Designing a minibinder against a Paenibacillus N-acetyltransferase domain

A tryptophan on a helix was the most distinctive residue of this site, its broad ring offering a flat surface for a partner to lean against. It belonged to the target, an N-acetyltransferase domain-containing protein from Paenibacillus, and the binder was a helical miniprotein of 87 residues.

Target sequence: MLNTIQVTSNDESFLYDLYASTRAAEITAWGWDAAVTNAFLHMQWTAQKRSYEAQYPDAGHFIILYNELRVGRVMYGITAKEIQLIDIALLPESRNQGIGTLMIRSLQSGEGLLMTQPIRLSVLQHNPAKRLYERLGFTSVGSNGLYENMIWFNE

Starting binder: MKLSDEQKIFNIMTQIMQLFENFQNFLAAKDHKNKKKNLEKIIKKIEELLEELEELAKNGSPDLKIVLKGFKKRFKKLEEEGEEEEQ

All structures here were computed, and every statement about binding came from a prediction of the interface, with nothing measured.

That tryptophan was the target's Trp30. With Trp32 in a loop, and Val36, Ala39, Phe40 and Met43 on a helix, it formed a hydrophobic surface. The starting binder laid its first and third helices across this surface, and the first also reached the target's Arg50 and Leu146. Each mutant was made from the best design so far, called the parent, and compared with it.

The first mutant changed Phe20 to Leu in the binder's first helix and Asp63 to Ala in its third, and its predicted affinity fell below the parent's. Leu20 still met the target's Trp30, as the phenylalanine had. Asp63 had rested against the target's Ala39 and Met43 and hydrogen-bonded to His42, whereas alanine kept only Met43. New contacts elsewhere, from binder Gln18 to target His126 and from binder Phe71 to target Trp30 and Phe40, did not compensate. Losing either the aromatic ring or the hydrogen bond could have been responsible, and neither change was kept.

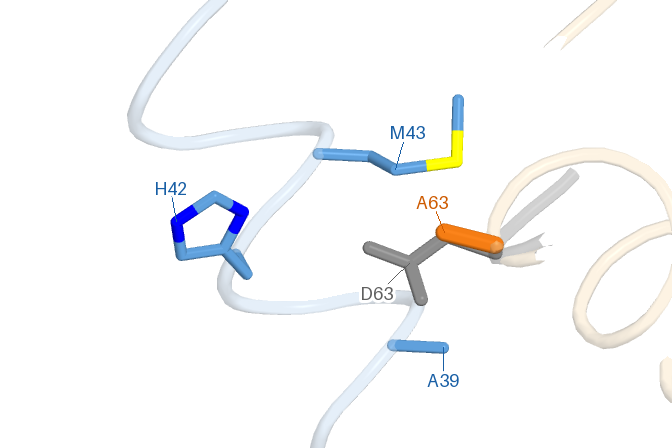
Binder Asp63 to Ala beside the target's Ala39, His42 and Met43, with the old side chain gray, the new one orange and target residues blue. Each close-up shows one of several predicted models, with close polar atoms joined by dashes; the description keeps to bonds found in a majority of the models.

For Arg74 to Phe, in the third helix, predicted binding held steady. The arginine had only grazed the target's Trp30 and Trp32, while the phenylalanine settled against Trp30. However, the binder's Met13 lost its contact with the target's Met43, which may have offset any benefit from the ring. The parent stayed as it was.

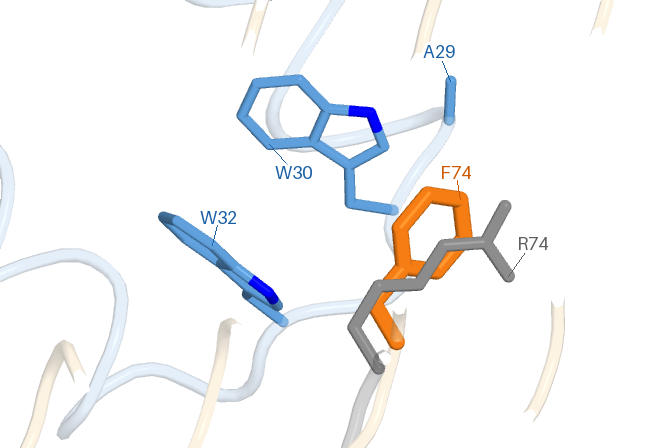
Binder Arg74 to Phe near the target's Ala29, Trp30 and Trp32.

Glu40 to Lys, in the binder's second helix, matched the parent in the predictions. Neither side chain made a lasting contact with the target, so the charge reversal probably lay too far from the interface to matter. It was not carried forward.

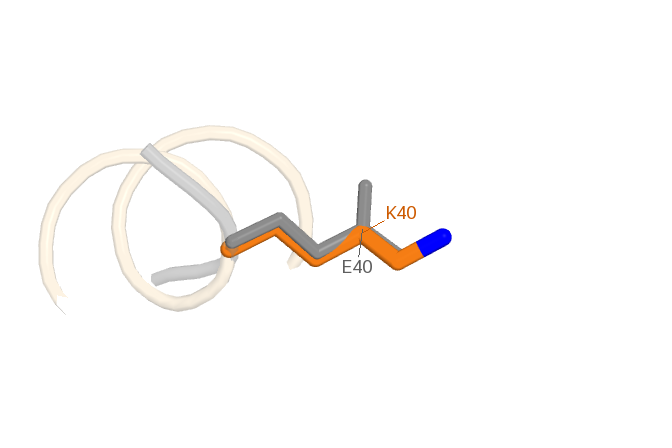
Binder Glu40 to Lys, with the old binder laid onto the new pose and no target residue close enough to be drawn.

Modelling of Leu3 to Lys, near the start of the first helix, showed unaltered binding. Neither the hydrophobic residue nor the charged one engaged the target consistently, which suggested that this position had little part in recognition. Leu3 stayed.

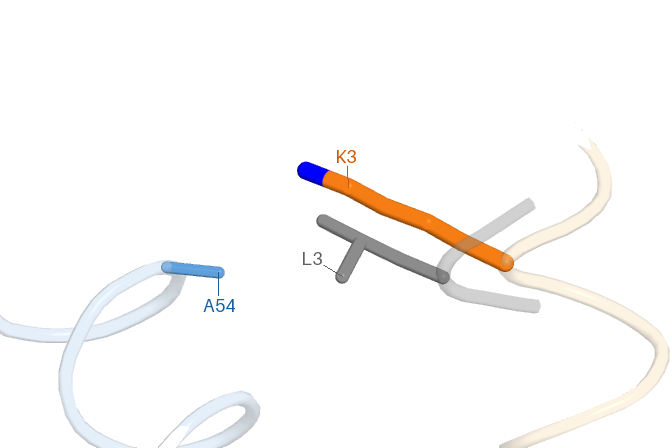
Binder Leu3 to Lys near the target's Ala54.

With Gln18 changed to Ile, in the first helix, predicted binding strength seemed level with the parent's. The glutamine had brushed the target's His126, and the isoleucine brushed Leu146 instead. Greater hydrophobicity apparently bought little while the side chain remained so loosely engaged, and the change was set aside.

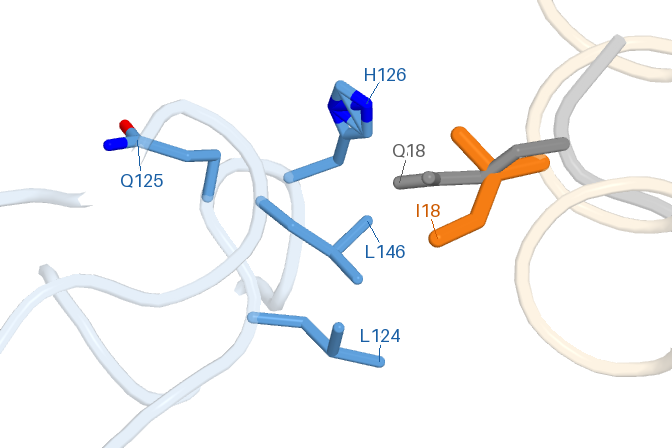
Binder Gln18 to Ile near the target's Leu124, Gln125, His126 and Leu146.

Glu6 to Gln, early in the first helix, diminished the predicted affinity. The glutamate had lain against the target's Arg50 and formed a salt bridge with it. Glutamine has nearly the same size and shape but no charge, and it made only glancing contact with the arginine. This pointed to the negative charge as what held the pair together, and Glu6 was retained.

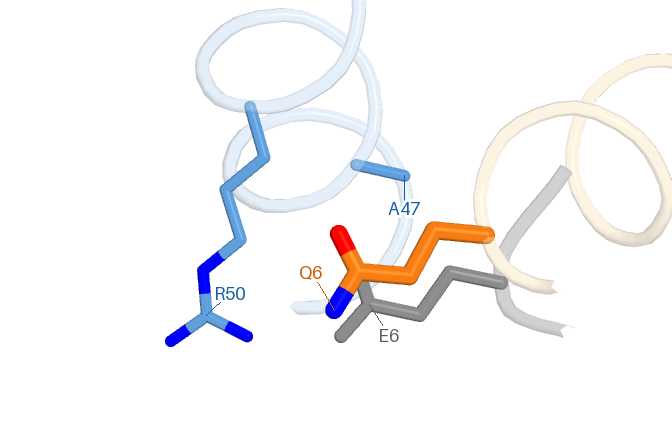
Binder Glu6 to Gln beside the target's Ala47 and Arg50.

For Thr14 to Ile, in the middle of the first helix, predicted binding was higher. The threonine had touched the target's Leu146, while the isoleucine reached Leu124 on a strand. Both side chains branch at the beta carbon, but isoleucine is longer and lacks the hydroxyl, which probably suited these leucines better. The binder also gained contacts from Glu6, Phe10 and Phe71 to the target's Ala47, Gln48 and Phe40, respectively, as though it sat more snugly overall. This mutant became the parent.

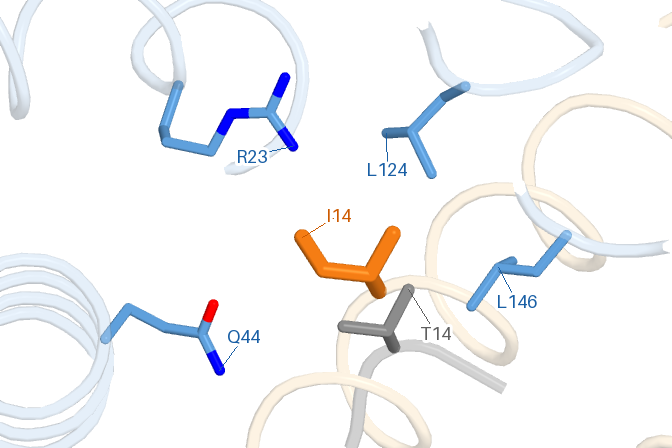
Binder Thr14 to Ile among the target's Arg23, Gln44, Leu124 and Leu146.

Gln18 to Val, one helical turn further on, outperformed the parent by a wide margin in the predictions. Where glutamine had skimmed the target's His126, valine nestled against Leu124, Gln125 and Leu146. The binder's Glu21 now lay against His126, and its Asn22 hydrogen-bonded to that residue. A compact hydrophobic side chain may have let this part of the helix draw closer. Hydrophobicity alone was an unlikely explanation, since isoleucine had made no difference here. Isoleucine had been tried alongside Thr14, though, so either valine's smaller size or its new neighbor Ile14 could account for the contrast. Val18 was carried forward.

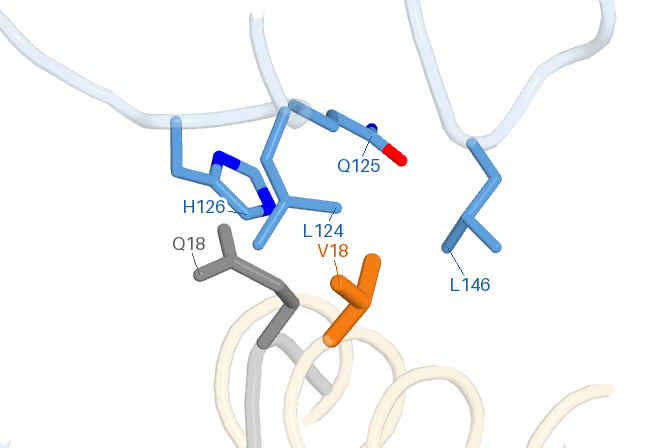
Binder Gln18 to Val beside the target's Leu124, Gln125, His126 and Leu146.

Modelling of Phe20 to Leu together with Glu21 to Gln, both in the first helix, showed impaired binding. Gln21 kept the glutamate's contact with the target's His126, but Leu20 no longer held on to Trp30. Added contacts from binder Glu6 to target Arg50 and from binder Phe71 to target Trp30 did not rescue it. Both mutants containing Leu20 had fared worse, which hinted that the larger aromatic ring suited the tryptophan better, although that change was never made alone. The parent was unchanged.

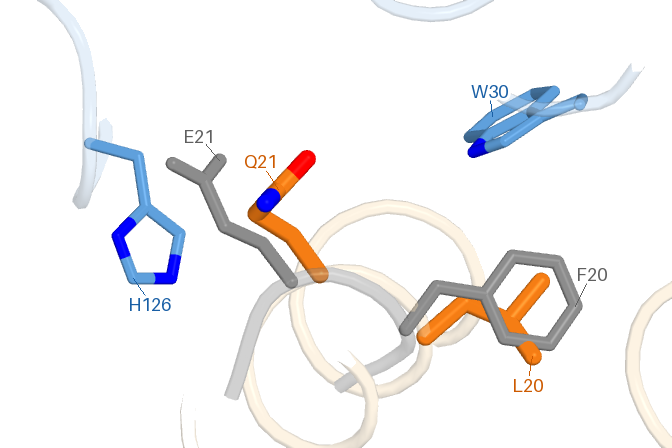
Binder Glu21 to Gln and Phe20 to Leu, with the target's Trp30 and His126.

With Phe10 changed to Tyr in the first helix and Arg74 to Tyr in the third, predicted binding strength seemed higher than the parent's. Tyr10 kept the phenylalanine's contacts with the target's Gln44, Ala47 and Gln48 and added a hydrogen bond to Gln48. Tyrosine offers both a ring and a hydroxyl, a reasonable match for a surface lined with glutamines. Arg74 had by now come to rest on the target's Trp30, and Tyr74 extended that contact to Ala29, while the binder's Phe71 also gained Trp30. The improvement could not be assigned to either change, and both passed into the new parent.

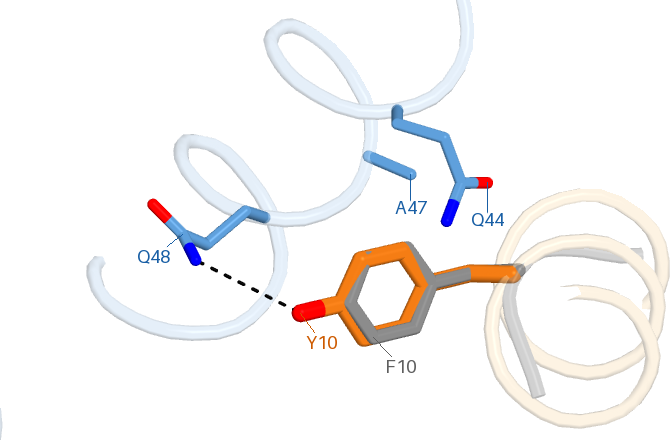
Binder Phe10 to Tyr beside the target's Gln44, Ala47 and Gln48.

Glu21 to Asp in the first helix, combined with Phe71 to Asn in the third, sharply diminished the predicted affinity. Phe71 had sat among the target's Trp30, Trp32 and Phe40, and the small, polar asparagine kept only Trp32. The shorter Asp21 scarcely reached the target's His126. Binder Met13 also lost target Met43, and binder Val18 lost target Gln125. Removing a ring from an aromatic cluster was a plausible main cause, but the shortening at position 21 may have contributed. Both changes were dropped.

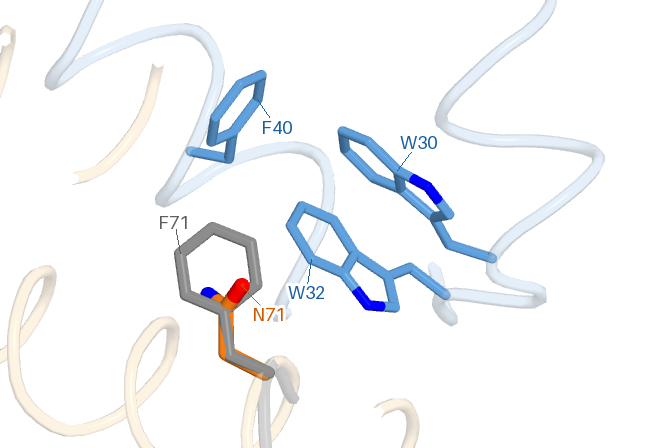
Binder Phe71 to Asn among the target's Trp30, Trp32 and Phe40.

For Glu21 to Lys, predicted binding was steady. Lysine lay against the target's His126 as glutamate had, despite its opposite charge. This contact therefore seemed to depend more on reach than on charge, which fitted the earlier finding that glutamine kept it while aspartate nearly lost it. It also made Leu20 the likelier cause of the decline seen with Gln21. Glu21 remained in the parent.

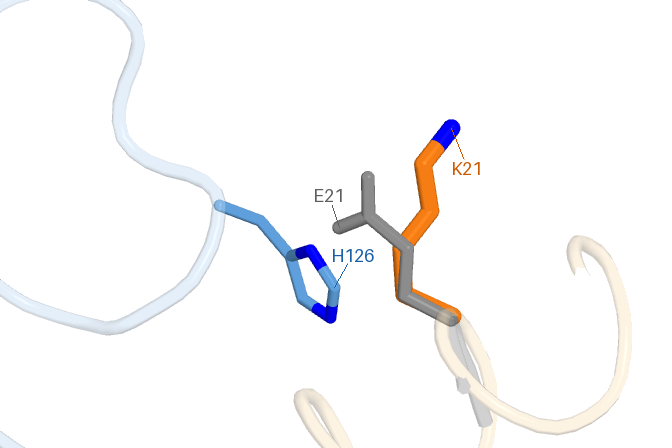
Binder Glu21 to Lys beside the target's His126.

Leu64 to Phe, in the third helix, was predicted to match the parent. Both side chains touched the target's Met43, but with phenylalanine present, the binder's Met13 and Asp63 lost their contacts with it. The larger ring may simply have displaced its neighbors around the methionine. Leu64 was kept.

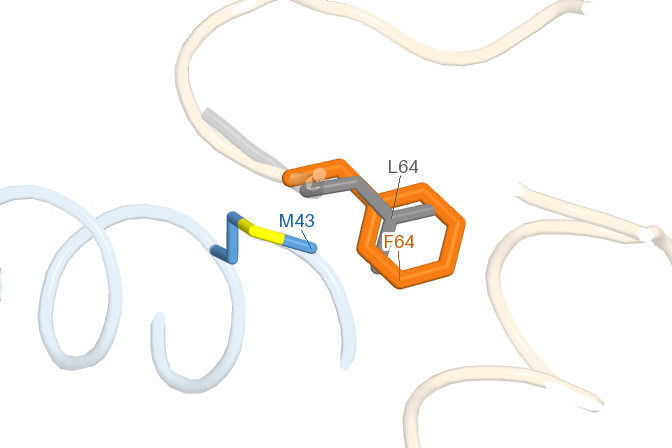
Binder Leu64 to Phe beside the target's Met43.

Modelling of Ile66 to Val with Tyr74 to Phe, both in the third helix, showed essentially unaltered binding. Val66 kept the target's Val36 but lost Ala39, and Phe74 kept Trp30 but lost Ala29. These contacts with alanines apparently counted for little. The result also hinted that Tyr10 had mattered more than the hydroxyl of Tyr74 in the earlier gain, without establishing it. Neither change was adopted.

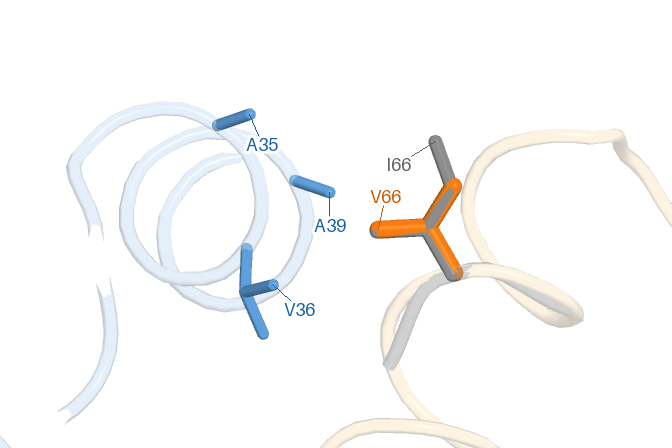
Binder Ile66 to Val near the target's Ala35, Val36 and Ala39.

With Gln7 changed to Ala, in the first helix, predicted binding strength seemed level with the parent's. The glutamine had hydrogen-bonded to the backbone of the target's Ala47 and to Ser51, against which it also rested, whereas alanine made no lasting contact. The lost contacts did not explain the unchanged outcome, though hydrogen bonds often add little when water can replace them. Gln7 stayed.

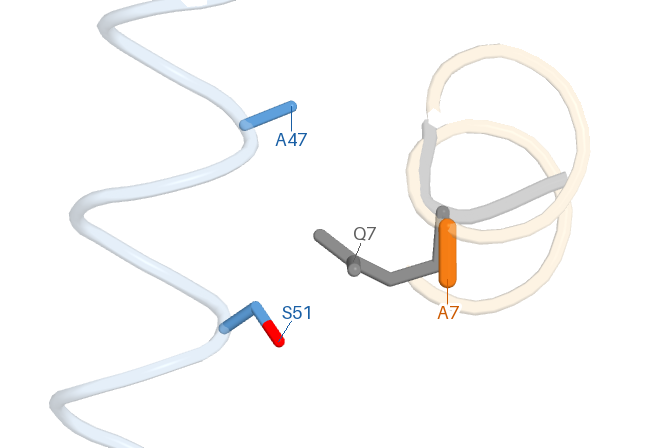
Binder Gln7 to Ala near the target's Ala47 and Ser51.

The best design overall carried Phe10 to Tyr, Thr14 to Ile, Gln18 to Val and Arg74 to Tyr. It was predicted to bind far better than the starting design, and its interface was modelled with confidence.

Final binder: MKLSDEQKIYNIMIQIMVLFENFQNFLAAKDHKNKKKNLEKIIKKIEELLEELEELAKNGSPDLKIVLKGFKKYFKKLEEEGEEEEQ

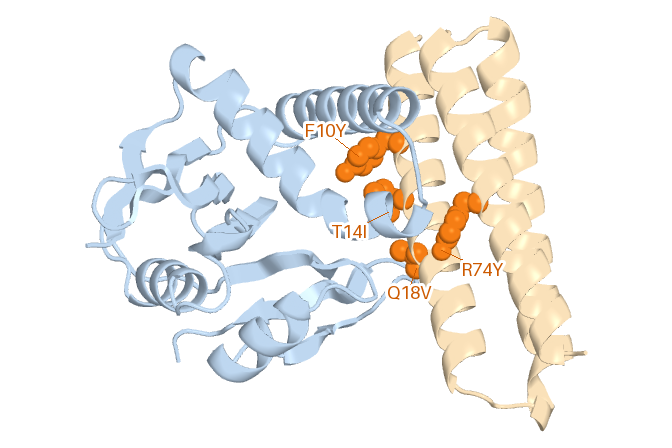
The whole final complex, with the target pale blue, the binder pale orange and the side chains that differ from the start shown as orange spheres.

For this target, the predictions favored hydrophobic side chains at binder positions 14 and 18, specifically isoleucine paired with the compact valine, facing the target's Leu124 and Leu146. They favored a negative charge at binder position 6, opposite the target's Arg50. Less certainly, because the evidence came from paired changes, they favored phenylalanines at binder positions 20 and 71 against the target's Trp30 and its aromatic neighbors, and tyrosine at position 10 beside the target's Gln48. Binder position 74 accepted either tyrosine or phenylalanine, and position 21 a long side chain of either charge. The binder's Met13, Met17 and Val67 lined the hydrophobic surface but were never varied.

The predictions gave no reward for extra bulk at binder position 64 or for the changes tried at positions 3, 7 and 40. They argued against neutralizing the binder's Glu6 and, more tentatively, against removing Asp63 or replacing the rings at positions 20 and 71 with smaller or polar side chains.